# Fitting a nanobody to a charged and greasy helical surface

The site on this target, a peptide maturation system acyl carrier-related protein from Ruminiclostridium, posed a problem of mixed chemistry. Its helices placed leucines and aromatic rings beside arginine and lysine, with loops nearby. A binder had to bury nonpolar surface without cutting charged or polar groups off from both water and partners. All structures and binding outcomes described here came from computation, and none was measured.

Target sequence: MDNLVSDNIKEGLLNIFNQRFNIDFTKWDKDYYTKNLLGEDIQLSARDLLYIYFDVKSQFNITIPQEEIANGKFSTFGGIFEIVLSQIKLRKIS

Starting nanobody: QLQLVESGGGLVQAGGSMRLSCAASGSISGYIMGWHRQAPGKQRELVAAIDDDLPLYDDSVKGRFTISRDNTKNTVYLQMNSLKVEDTAVYYCARIDLSGGRATFYWGQGTQVTVSS

The two are predicted to dock like this:
Amino acid sequence: MDNLVSDNIKEGLLNIFNQRFNIDFTKWDKDYYTKNLLGEDIQLSARDLLYIYFDVKSQFNITIPQEEIANGKFSTFGGIFEIVLSQIKLRKIS
Amino acid sequence: QLQLVESGGGLVQAGGSMRLSCAASGSISGYIMGWHRQAPGKQRELVAAIDDDLPLYDDSVKGRFTISRDNTKNTVYLQMNSLKVEDTAVYYCARIDLSGGRATFYWGQGTQVTVSS
């Protein structure tokens, strides 16, 4: 169950980056989870993160808390994954 | 010191319309501007943003809300149509500064929108 949920989240996020930016992280070293999306390796713009924000909310039908944005989690693939996972778990409990 | 002052909120019946305005004390040209809302018992969330002339919307408001800006008046607008009870919230105008992977928000004081059934 948790592995299937995690795999679905990862696949959905990979699709967002592929569709929006033509980035296929499956061809990258495994360290892409921790790379800064605005950094020199990925070079997305701050505006690109705004598009991802709305895509993630839509794809997963979740709310993204303001503090998750303010604390910098939204600047890495892994951080976005953690936000989505935690919000899906909160939705199941409520 | 940038100041943002929202206006236009109030009580409206479901299905109705309302227009919010946000007057800035300085230039908004070249900045991303947004409207957030905070419903009772929930966290503040961004529901609309505008990057130059490109608007972005949360699915919950897409097709019903329209964000726009008038840079000559340093004003941002939110036209809200087909209002629902779940749209009830305090609405905040914000300038959104994105740098270094961090978001800094410059908030207005908020304006209450109450949608009655």

In the starting model, the nanobody's CDR2 lay along target R47, L50, Y51 and F54, while CDR3 reached target A46, Q66 and I69. Framework residues also took part. Below, target residues are always marked as such, and all others belong to the nanobody. Each design was compared with its parent, the best design up to that point.

## D51S

D51S, in CDR2, gave a poorer predicted binder. The parent's aspartate had rested against target R47 and formed a salt bridge with it. The variant could not be placed reliably, so the loss of that pairing with a small, neutral serine was only a plausible cause.

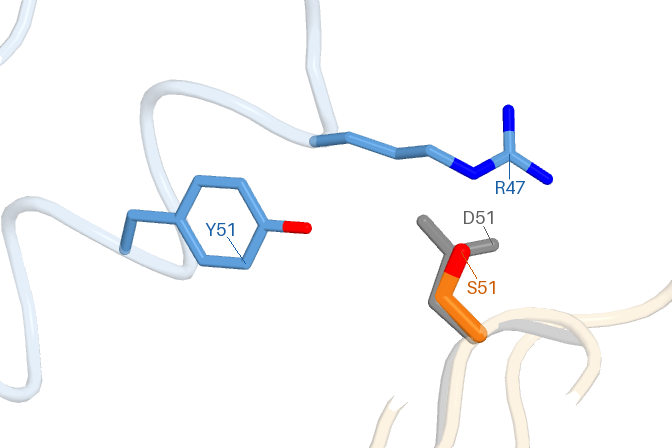
D51S, laid onto the parent's pose near target R47 and Y51, with the old side chain gray, the new one orange and target residues blue. Each close-up shows one of several predicted models, with close polar atoms joined by dashes; the text counts only contacts that most of the models share.

## Y57F/G101N/A103E

The predicted effect of Y57F/G101N/A103E was strongly negative. Y57 in CDR2 had only grazed target F54, and in CDR3, G101 had lightly met target L38, G72 and S75, and A103 target I69 and A70. No dependable pose emerged to show which replacement was responsible.

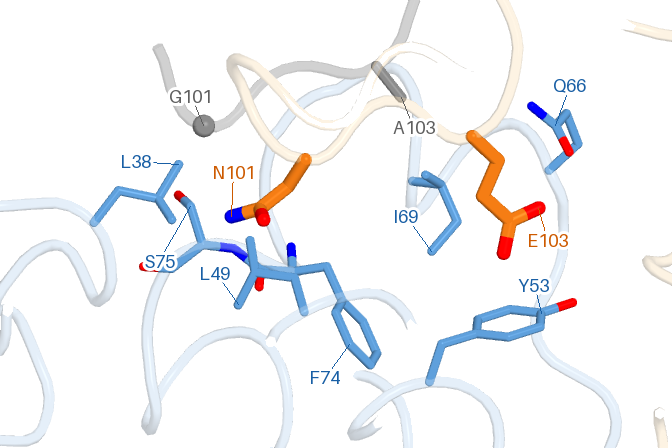
G101N and A103E, laid onto the parent's pose near target L38, Y53, I69 and S75.

## A103G

A103G came out behind in the prediction. Alanine had made only marginal contact with target I69 and A70, and the variant's placement was uncertain. Removing the methyl group may have cost some packing or made CDR3 more flexible.

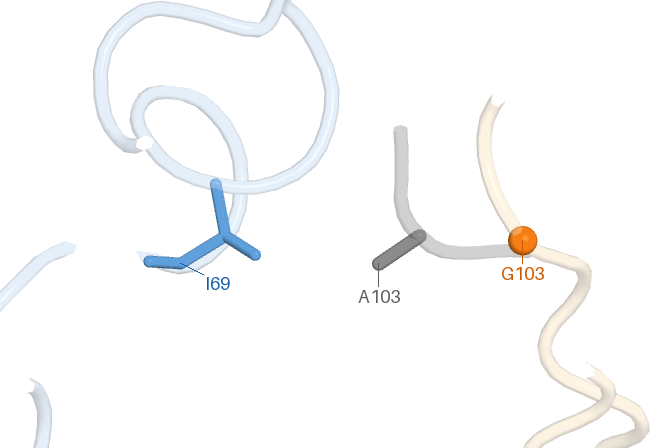
A103G, laid onto the parent's pose beside target I69.

## D51E/D58I/R102N

D51E/D58I/R102N was predicted to destabilize the complex greatly. It altered the CDR2 aspartates that had paired with target R47 (D51) and target K57 (D58), along with a CDR3 arginine that skimmed target A70. Disturbed charge pairing was a reasonable suspect, although the new contacts could not be assigned.

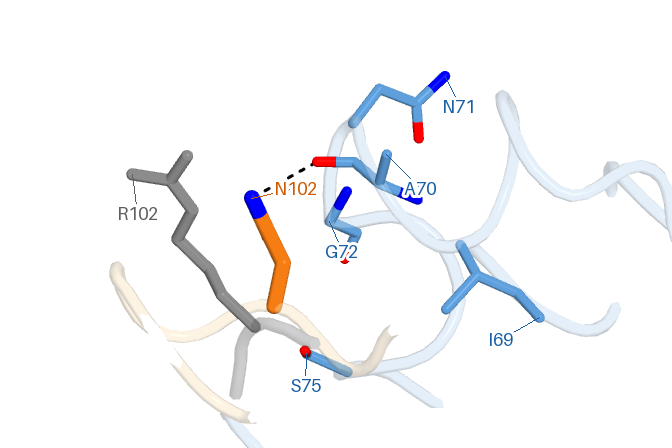
R102N near target I69, A70, N71, G72 and S75.

## D51T/Y57W/A103V

D51T/Y57W/A103V came out about level in the prediction and was not kept. T51 stayed against target R47 without the salt bridge, W57 still only grazed target F54, and V103 settled onto target I69. Elsewhere, I32, L54 and L98 gained packing with target A46, R47 and L38, respectively. The added packing may have offset the lost charge pair.

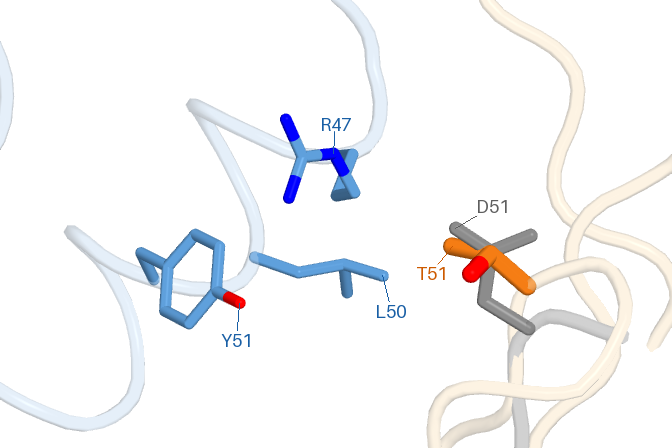
D51T with target R47, L50 and Y51.

## F105Y

F105Y, in CDR3, had a negative predicted effect. The phenylalanine ring had lain against target Q66 and I69. Tyrosine adds a hydroxyl that needs room and a polar partner, which this spot may not have offered, but there was no trustworthy pose to confirm it.

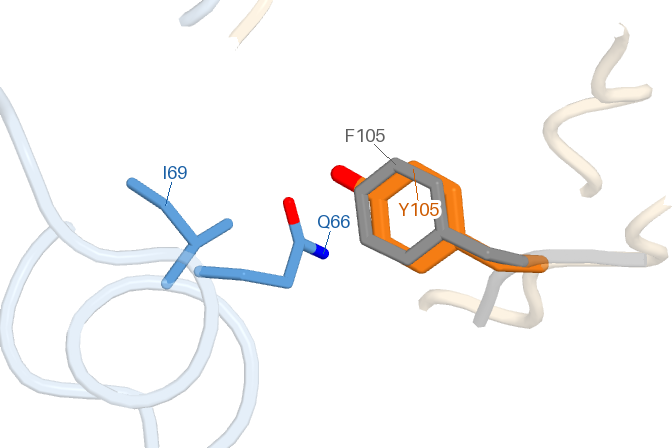
F105Y, laid onto the parent's pose beside target Q66 and I69.

## R102G

R102G gave a better predicted binder and became the parent. Arginine had brushed only target A70, whereas glycine lay lightly along target I69 through G72 and S75. G100 gained a backbone hydrogen bond to target N36, A103 packed against target I69, and framework E45 met target T63. Removing a bulky, charged side chain probably let CDR3 settle closer.

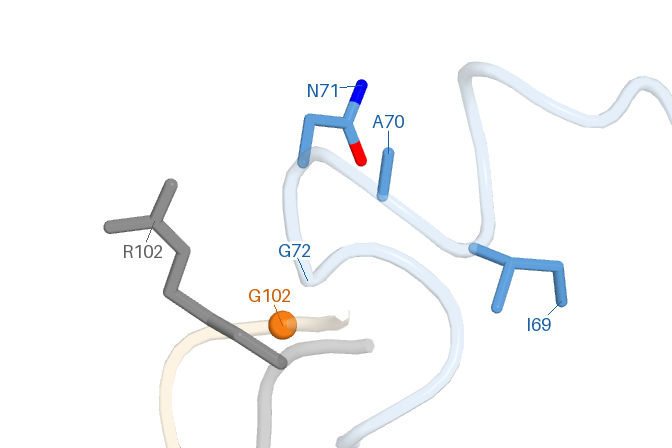
R102G beside target I69, A70, N71 and G72.

## L56I/D58R/F105Y

L56I/D58R/F105Y fell far behind the new parent in the prediction. L56 in CDR2 had nestled among target L50, Y51 and F54, D58 had paired with target K57, and F105 had covered target Q66, I69 and A70. No reliable pose was found. Arginine may have repelled target K57, but F105Y had already been unfavorable alone, so the blame could not be apportioned.

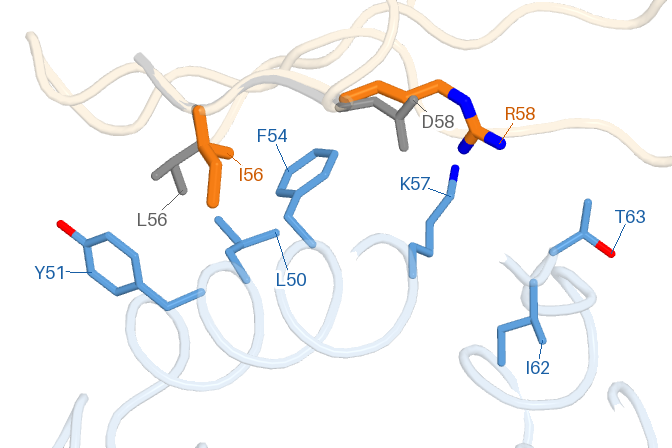
L56I and D58R, laid onto the parent's pose near target L50, Y51, F54 and K57.

## L54Y/G101H/T104S

The predicted effect of L54Y/G101H/T104S was strongly positive, and all three replacements were carried forward with R102G. In CDR2, Y54 kept leucine's packing against target R47 but not target Y51. In CDR3, H101 added target S75 to glycine's light contacts with target A70, N71 and G72, while position 104 remained without a steady partner. L98 gained packing against target L50, and G100 a backbone hydrogen bond to target S75. This suggested a better seated CDR3, though the design alone could not single out a cause.

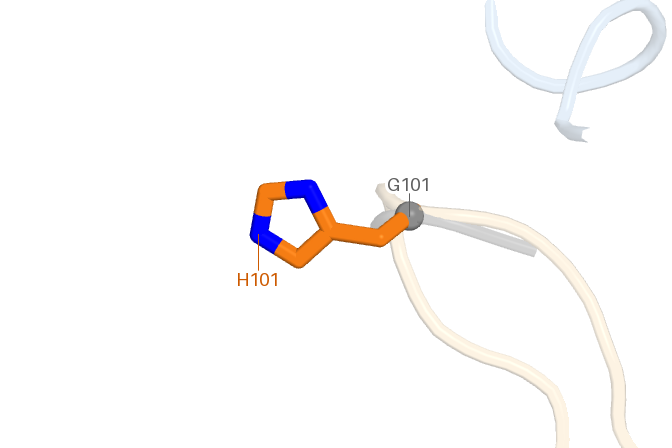
G101H, with no target residue close enough to be drawn.

## H101G

Reverting one position with H101G produced a far poorer predicted binder. Like histidine, glycine touched the target only lightly. However, L98 lost target L50, G100 lost its hydrogen bond to target S75, and A103 lost its backbone pairing with target A70. Histidine therefore mattered in this parent, perhaps by holding the loop in a shape that let its neighbors engage.

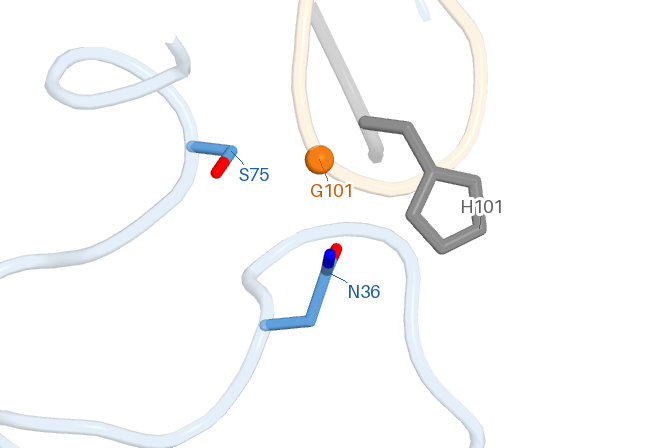
H101G near target N36 and S75.

## L56S/D58W/A103V

L56S/D58W/A103V was predicted to destabilize the complex severely. It removed the leucine seated on target L50, Y51 and F54 and the charge paired with target K57. It also enlarged A103, whose backbone had bonded to target I69 and A70. The variant's position was unresolved, and any of these changes could have contributed.

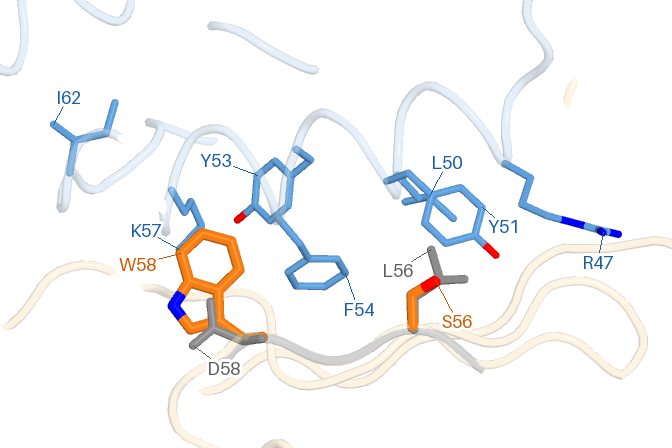
L56S and D58W, laid onto the parent's pose near target L50, Y51, F54 and K57.

## D51V

With D51V, the nanobody came out behind in the prediction. Valine still leaned on target R47 but could not form a salt bridge, and neighboring D52 lost its own bridge to that arginine. Here, nonpolar contact apparently did not make up for the charge pairing.

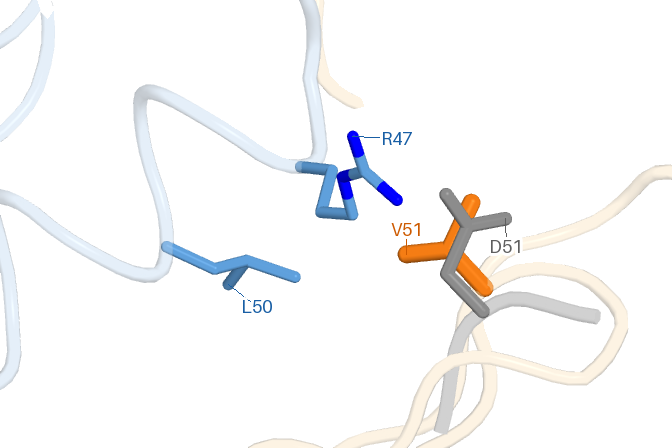
D51V with target R47 and L50.

## D51R

D51R had a large negative effect in the prediction. Both the packing and the salt bridge with target R47 disappeared, leaving a faint contact with target A46, against which I32 no longer packed. Repulsion between the arginines, along with the added bulk, was a likely explanation.

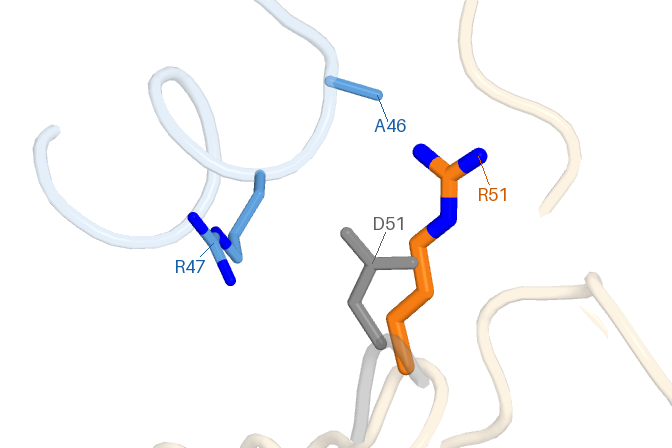
D51R with target A46 and R47.

## D51E/D97N/A103Y

A much poorer predicted binder resulted from D51E/D97N/A103Y. E51 retained the bridge to target R47, and position 97 in CDR3 had no steady contact before or after. Y103 packed against target L49, L50 and I69 and hydrogen-bonded to the backbone of target A46 and L50, but gave up alanine's backbone bonds to target I69 and A70. D52, L98 and G100 also lost their respective links to target R47, L50 and S75. The new contacts seemed to have come at the expense of a better arrangement, though no single replacement could be blamed.

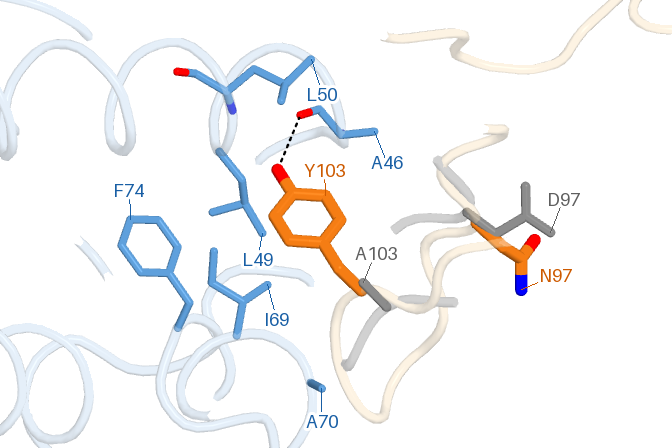
A103Y and D97N with target A46, L49, L50, I69 and A70.

## L56P/G102D/F105D

L56P/G102D/F105D came out far behind in the prediction. Proline kept leucine's packing partners, but D102 lost the light contacts along target I69 through G72 and S75, and D105 no longer met target I69. Framework R44 and L46 gained backbone hydrogen bonds, and L98 traded target A46 for target Y53. Meanwhile, D52 lost its bridge to target R47 and G100 its bond to target N36. The aspartates may have preferred water and drawn CDR3 out of place.

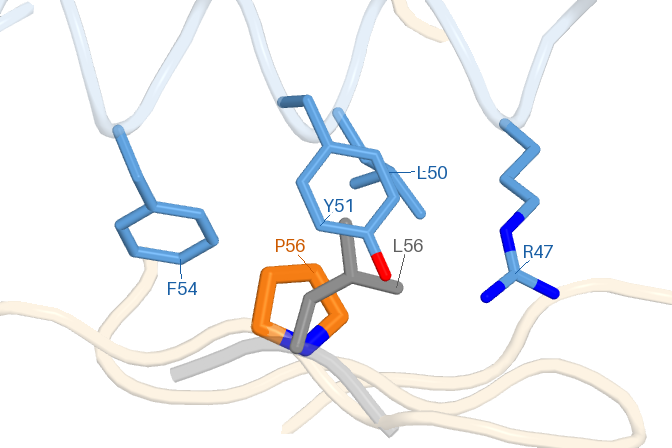
L56P with target R47, L50, Y51 and F54.

## D51E

On its own, D51E was predicted to destabilize the complex. Glutamate preserved both the packing and the salt bridge with target R47, so the contacts did not explain the result. Its extra methylene may have made the same pairing more strained.

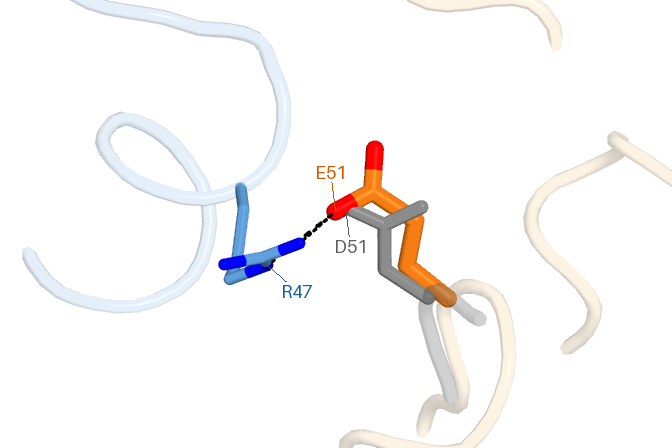
D51E beside target R47.

## The final design and what the target wants

The best design overall was L54Y/G101H/R102G/T104S, a far better predicted binder than the starting nanobody, with a confidently modelled interface.

Final sequence: QLQLVESGGGLVQAGGSMRLSCAASGSISGYIMGWHRQAPGKQRELVAAIDDDYPLYDDSVKGRFTISRDNTKNTVYLQMNSLKVEDTAVYYCARIDLSGHGASFYWGQGTQVTVSS

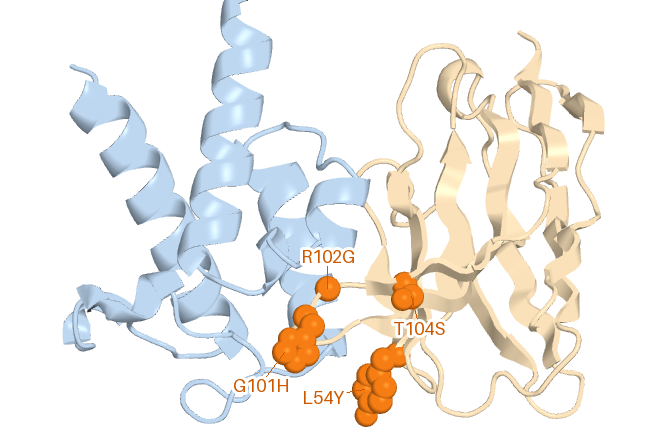
The whole final complex, with the target pale blue, the binder pale orange and the side chains that differ from the start as orange spheres.

In CDR2, the predictions favored a nonpolar center flanked by acids. L56 covered target L50, Y51 and F54, while D51 and D52 paired with target R47, and D58 joined framework E45 at target K57. Aspartate at 51 outperformed every single replacement tried, although threonine was tolerated alongside other changes. The case for L56 and D58 was less direct, because they were changed only in combinations.

In CDR3, the predictions favored histidine at 101, glycine at 102, alanine at 103 and phenylalanine at 105. That loop placed L98 on target A46, L49 and L50, set F105 on target I69, and made backbone hydrogen bonds to target N36, I69, A70 and S75. The separate value of Y54 and S104 remained unknown. The predictions argued against positive charge facing target R47, glycine at 101 or 103, arginine at 102 and an added hydroxyl at 105, and, more tentatively, against bulky or charged side chains at 103.